A binder for this site on the acyl-coenzyme A thioesterase THEM4 had to cover the exposed face of a β-sheet, where aromatic and aliphatic side chains lay among acidic and basic ones. The chemical problem was to bury the nonpolar surface without leaving the neighboring charges deprived of both water and partners.

The target sequence was: MGFMDYEDDQMCFVCGKQNADGLHLHFEMIGDDRIRTEFTPPKRFQGWKDILHGGIIATILDEVMVNGAYLRNIHAVTTKLEMRLRRPAAIGARLIFYGQIIKQDTRTVTTKAWAEQEDGTIVAEATGLLMKV

The starting binder, a nanobody, was: EVQLQESGGGLVQAGGSLRLSCAASGSIAKYGLVGWYRQAPGKQREVVAVINSGGGALYVDSVKGRFTISRDNAKNTVYLQMNSLKPEDTAVYYCNVKRLDDGIYQEWGKGTLVTVSS

Predicted starting complex, target first:
Amino acid sequence: MGFMDYEDDQMCFVCGKQNADGLHLHFEMIGDDRIRTEFTPPKRFQGWKDILHGGIIATILDEVMVNGAYLRNIHAVTTKLEMRLRRPAAIGARLIFYGQIIKQDTRTVTTKAWAEQEDGTIVAEATGLLMKV
Amino acid sequence: EVQLQESGGGLVQAGGSLRLSCAASGSIAKYGLVGWYRQAPGKQREVVAVINSGGGALYVDSVKGRFTISRDNAKNTVYLQMNSLKPEDTAVYYCNVKRLDDGIYQEWGKGTLVTVSS
Repeated sequence: MGFMDYEDDQMCFVCGKQNADGLHLHFEMIGDDRIRTEFTPPKRFQGWKDILHGGIIATILDEVMVNGAYLRNIHAVTTKLEMRLRRPAAIGARLIFYGQIIKQDTRTVTTKAWAEQEDGTIVAEATGLLMKV
Repeated sequence: EVQLQESGGGLVQAGGSLRLSCAASGSIAKYGLVGWYRQAPGKQREVVAVINSGGGALYVDSVKGRFTISRDNAKNTVYLQMNSLKPEDTAVYYCNVKRLDDGIYQEWGKGTLVTVSS
């Protein structure tokens, strides 16, 4: 892993400004260690009828954890992602994603993330292990 | 696990101010994210403001510059200072605390009504 060239070319599916097919999510920091973004799922991202595909939730949770590190000038890649889907997320209903750096070692970052409906109901949560590059 | 009780709501004229308090029955120090949500008549509850342990805060655009969230871990209390109130701020306001443990846990207050008259 340490020998690969990890370059940001603005084509990230979640936040990349150059990716015309991407989600273009905007991320905001809460202090120094927590990140937030919003996503209202369009119909084309459904899995079962009118339910957001769980893989899209996983993609955003992963990005929340990696982008949270990146905004702290920590360049890292996900080596482990563990997710629990608690409730279905409806197409068209705004979701709010949060990420939190839990701890940081010389080589790794441990993070947690979760998604909630606008009313605060938690629909998914994740833990990530990131390897610094 | 902790119980939360909001206070400070009431009737206020547009342009006025109110300060909401949320008293916890126990320590809130372990709750890394604390927030206020509101539910206007006929609408879904929505986030208003959140604050982390270190004091960093985010606000929904409609309240930026008018509302200030704060927390006092020593007093186990969360505050929302609301200035320049508008009729659209009329809602039941709920405090919320979240902690990250082996999962995500949260607790809700019972709510306090804020009514802003024209």

Residues are numbered sequentially along each chain, without an antibody numbering scheme. Every structure and effect described here was computed, and none was measured. Each variant was compared with the parent sequence, meaning the best design up to that point.

The first variant combined L33V in CDR1 with K98F in CDR3, and the predicted call was far worse. Binder L33 had rested against target R34, Y98 and W114, while binder K98 had lain against target W114 and formed a salt bridge with target E116. The variant could not be placed reliably on the target. Valine has a shorter reach than leucine, and phenylalanine cannot form a salt bridge, so either replacement could have been responsible.

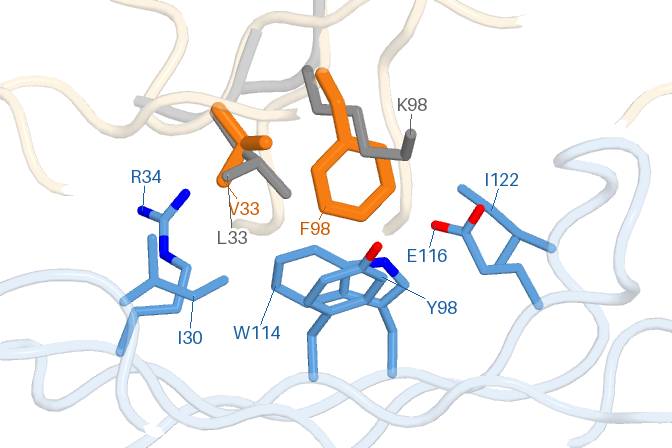
Binder L33V and K98F are laid onto the parent's pose near target R34, Y98, W114 and E116, with old side chains in gray, new ones in orange and target residues in blue. Throughout, dashed lines are the polar contacts of just the one model drawn; the discussion ignores those that don't recur across predictions.

When L58V in CDR2 and L100V in CDR3 were introduced into the parent sequence, predicted binding improved. Binder V58 kept leucine's contacts with target I30 and R36 and added target E28. Binder V100 likewise retained target Q100, K112 and W114 and added target I102. Elsewhere, binder L33 lost contact with target W114, and the backbone of binder D101 lost its hydrogen bond to target K112. Compact, β-branched side chains may have fitted the sheet more closely, although neither replacement was tested alone. Both were carried forward.

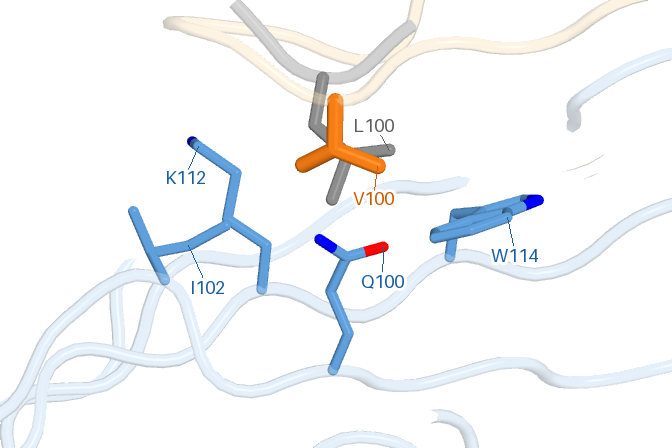
Binder L100V is shown with target Q100, I102, K112 and W114.

Introduced into this new parent, the CDR3 replacements V100S and Q106L gave a predicted affinity that was severely compromised. Binder V100 had occupied the patch beside target W114, and binder Q106 had touched target I122 while hydrogen-bonding to the backbone of target G120. No dependable binding arrangement emerged. Serine offers little nonpolar surface and a leucine side chain cannot hydrogen-bond, so each plausibly removed something useful.

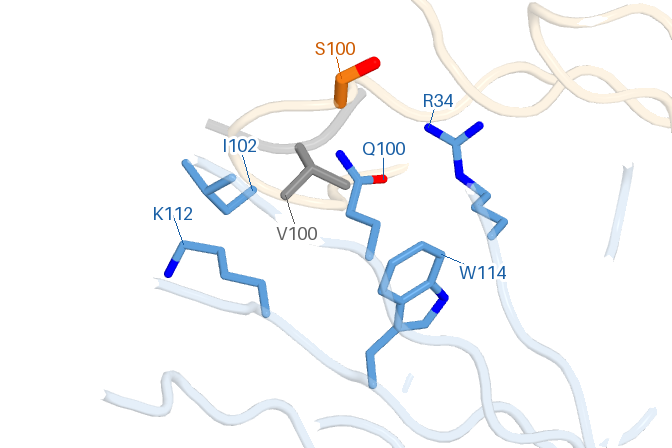
Binder V100S is overlaid on the parent's pose among target Q100, I102, K112 and W114.

For S53L in CDR2, the computed call was no appreciable difference. Binder S53 had only grazed target D33 and R34, and leucine found no consistent partner. Added hydrophobic surface generally helps only when it can be buried, which apparently did not happen here. The parent sequence kept its serine.

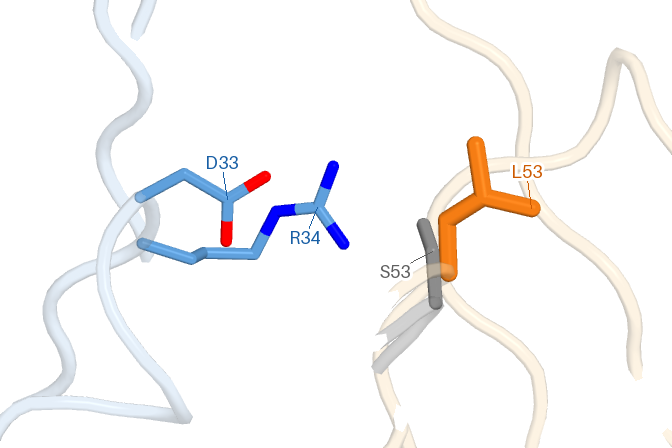
Binder S53L is shown beside target D33 and R34.

When D101K was introduced into CDR3, modelled binding was weakened. Both the aspartate and the lysine made only glancing contact with target K112, so direct contacts did not explain the result. One possibility was electrostatic, since charges interact without touching and the replacement put a positive charge near a target lysine.

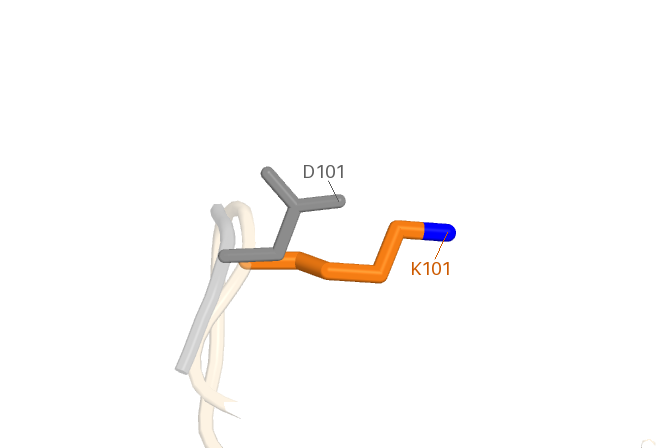
Binder D101K is shown with no target residue close enough to be drawn.

Placed together in CDR3, G103H and I104D gave a far poorer predicted affinity. Binder G103 had merely brushed target K112 and E125. Binder I104, however, had nestled against target W114, I122 and E125, with its backbone hydrogen-bonded to target R86 and E125. The variant's position on the target was uncertain. A carboxylate on a largely nonpolar patch, next to a glutamate, was a likely cause, but losing the flexibility of glycine could also have mattered.

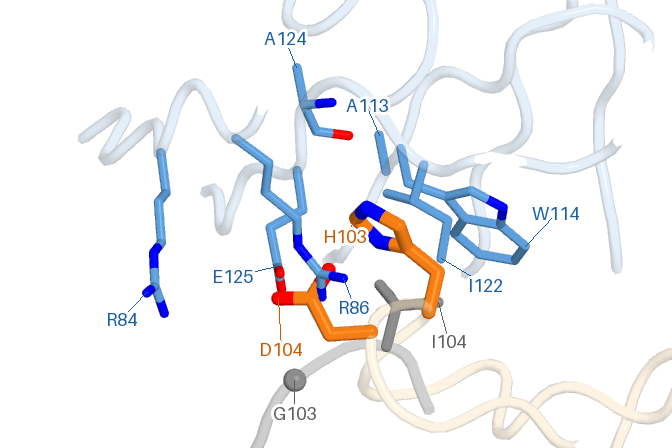
Binder G103H and I104D are laid onto the parent's pose near target R86, W114, I122 and E125.

G32K in CDR1 was called worse by the prediction. The backbone of binder G32 had hydrogen-bonded to target R34, and lysine preserved that bond, leaving the decline unexplained by contacts. The new positive charge may have been unwelcome beside the arginine, or the loop may have preferred a conformation more accessible to glycine.

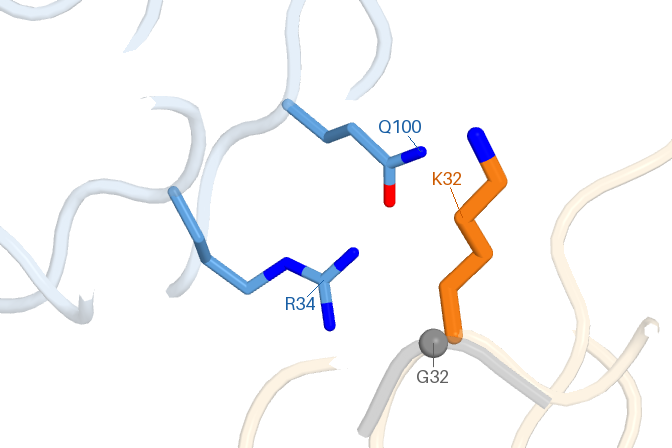
Binder G32K is shown with target R34 and Q100.

When G56L in CDR2 and D102Y in CDR3 entered the parent sequence, predicted binding was greatly weakened. Binder G56 had sat at the fringe of target I30 and G31, and the backbone of binder D102 had hydrogen-bonded to target K112. There was no trustworthy complex from which to read new contacts. Both replacements added bulk and one removed a charge, so crowding, altered loop shape and lost attraction were all possible.

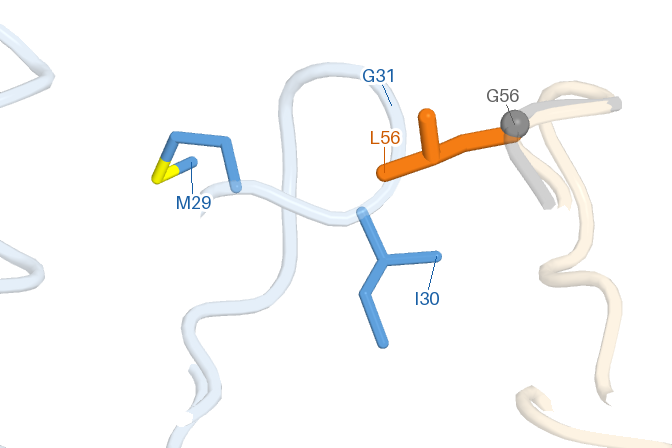
Binder G56L is overlaid on the parent's pose beside target M29, I30 and G31.

Introduced alone, I104P in CDR3 gave a sharply reduced predicted affinity. The isoleucine had combined side-chain packing around target W114 and I122 with backbone hydrogen bonds to target R86 and E125, whereas the proline variant found no convincing placement. Proline lacks an amide hydrogen and restricts the backbone, so it probably disturbed both kinds of interaction.

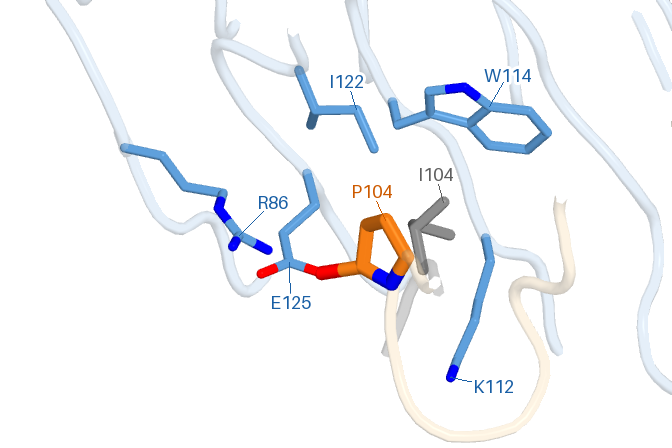
Binder I104P is shown with target R86, W114, I122 and E125.

For V100Y in CDR3, the predicted call was about the same. Tyrosine kept the contacts with target K112 and W114, exchanged target Q100 and I102 for E125, and hydrogen-bonded to the backbone of target A126. Binder L33 regained target W114, and binder D101 recovered its backbone bond to target K112. The gains and losses seemed to balance, illustrating that a new hydrogen bond need not improve a design. Valine was retained.

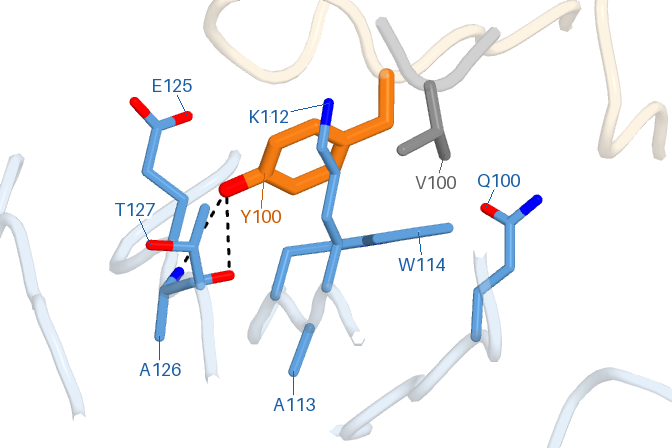
Binder V100Y is shown among target Q100, K112, W114, E125 and A126.

When K98E was made in CDR3, expected binding fell steeply. Binder K98 had lain against target W114 and paired with target E116, and with glutamate there the complex could not be modelled with confidence. The charge reversal presumably turned attraction into repulsion. This single replacement also supported the suspicion that losing the lysine had hurt the earlier variant containing K98F.

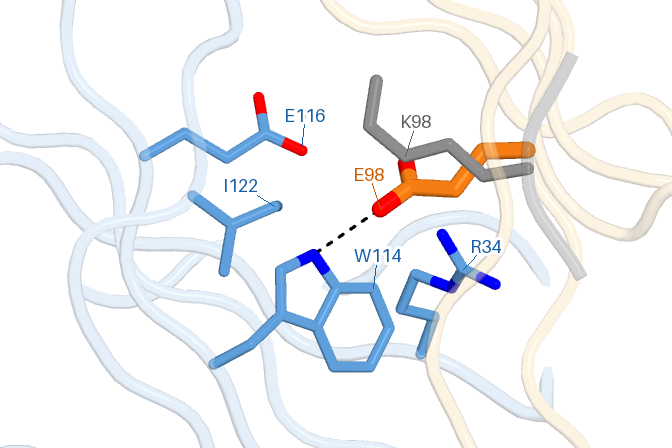
Binder K98E is shown near target R34, W114, E116 and I122.

Introduced into CDR3, D102N gave a computed affinity that was compromised. The backbone hydrogen bond from binder D102 to target K112 gave way to a marginal contact. Asparagine is nearly the same size as aspartate but neutral, which suggested that the negative charge had helped hold the loop near the target lysine.

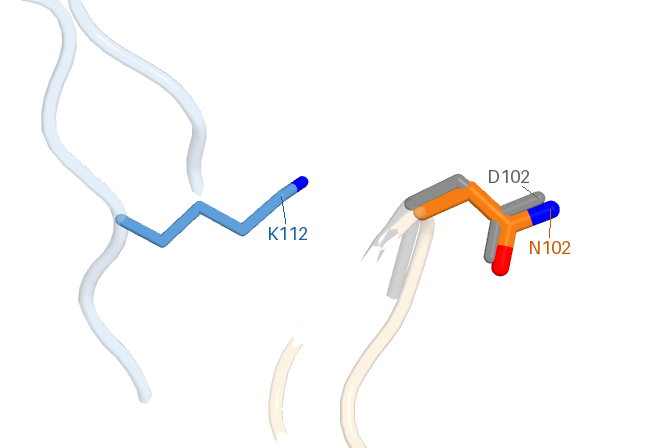
Binder D102N is shown beside target K112.

The next variant paired the CDR2 reversion V58L with K98R in CDR3, and the predicted call was far worse. Binder L58 still touched target E28, I30 and R36, and binder R98 kept both the contact with target W114 and the salt bridge to target E116. These local contacts did not account for the drop, although binder G32 lost its backbone bond to target R34. The larger side chains may have shifted how the nanobody sat, but their separate effects were unknown.

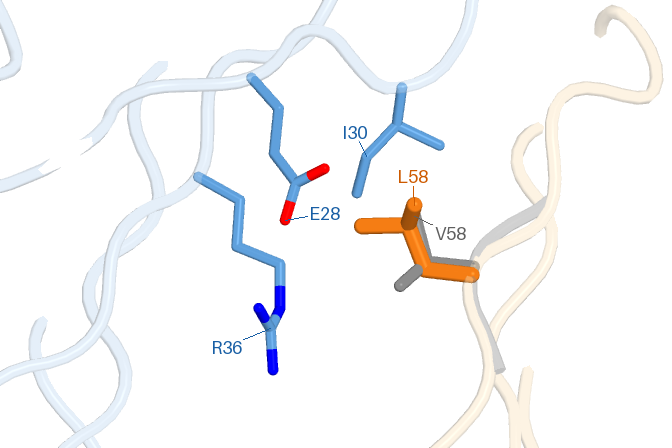
Binder V58L is shown with target E28, I30 and R36.

When D101Y and G103M were introduced into CDR3, predicted binding was weakened. Binder Y101, like the aspartate, scarcely reached target K112. Binder M103 skimmed target R84 and R86 as well as K112 and E125, without settling against any of them. The contacts offered no clear cause, though loss of the negative charge would have been consistent with D101K, and loss of glycine might have strained the loop.

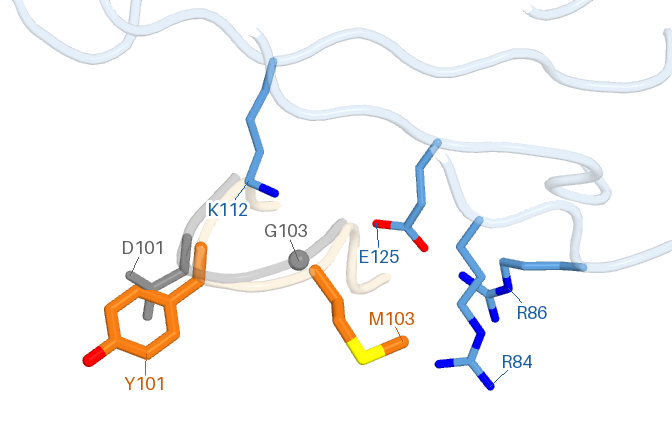
Binder D101Y and G103M are shown with target R84, R86, K112 and E125.

Brought into the binder together, L33I in CDR1 and Q106L in CDR3 gave a much lower modelled affinity. Binder I33 kept target R34 and Y98 and added target W114. Binder L106 still met target I122 but lost the hydrogen bond to the backbone of target G120. In addition, binder K98 came away from target W114, and binder I104 lost its backbone bonds to target R86 and E125. Glutamine may therefore have helped anchor CDR3, although neither variant containing Q106L isolated it.

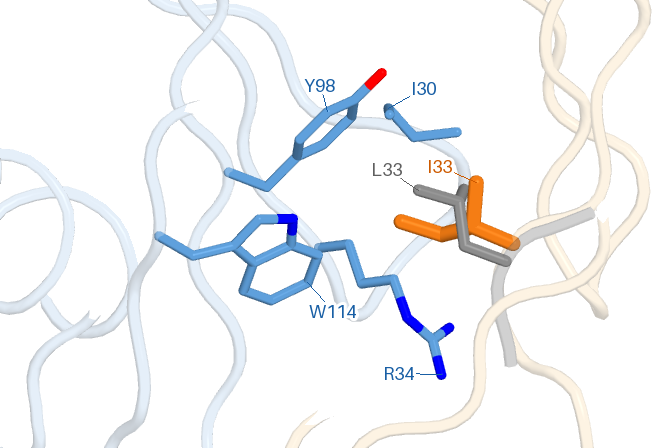
Binder L33I is shown among target I30, R34, Y98 and W114.

For N52S in CDR2, the predicted call was better. Serine gave up asparagine's hydrogen bond to the backbone of target I30, but still touched that residue and still bonded to target D33. Binder S53 and the backbone of binder G54 now also hydrogen-bonded to target D33, and binder K98 gained packing against target E116. The shorter side chain probably let the loop close around the carboxylate, so that the benefit came through its neighbors. This replacement was kept.

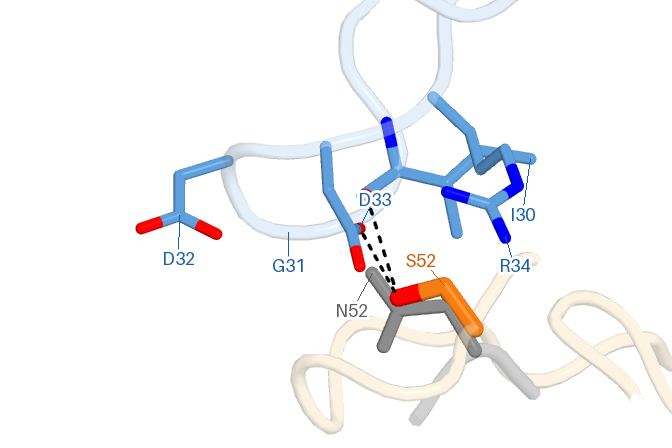
Binder N52S is shown with target I30, G31, D32, D33 and R34.

The best design overall carried N52S, L58V and L100V, had a confidently modelled interface, and was predicted to bind better than the starting nanobody.

Its sequence was: EVQLQESGGGLVQAGGSLRLSCAASGSIAKYGLVGWYRQAPGKQREVVAVISSGGGAVYVDSVKGRFTISRDNAKNTVYLQMNSLKPEDTAVYYCNVKRVDDGIYQEWGKGTLVTVSS

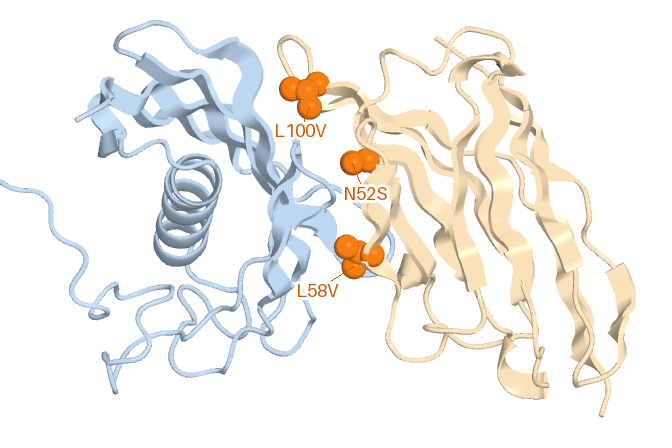
The whole final complex is shown with the target in pale blue, the binder in pale orange and the side chains that differ from the start as orange spheres.

Taken together, the predictions favored a binder whose CDR3 covered target W114 and satisfied the polar groups around it. That meant lysine at binder position 98 to pair with target E116, isoleucine at 104 with a backbone able to bond to target E125, and probably glutamine at 106 to reach the backbone of target G120. Binder position 100 accepted either valine or tyrosine as a packing side chain. In CDR2, a small hydrogen-bonding serine was favored at 52, facing target D33, with valine at 58 against target I30 and R36. In CDR1, binder G32 and L33 engaged target R34. The binder's framework residues Y37, R45, E46, V47 and W108 met the target stretch from E116 to G120, but were never varied.

The predictions disfavored reversing the charge at binder position 98, removing the acidic side chains at 101 or 102 near target K112, and placing proline at 104 or lysine at 32. Less certainly, because the evidence came from paired replacements, they also argued against aspartate at binder position 104, arginine or phenylalanine at 98, β-branched residues at 33, and bulky substitutes for the glycines at 56 and 103.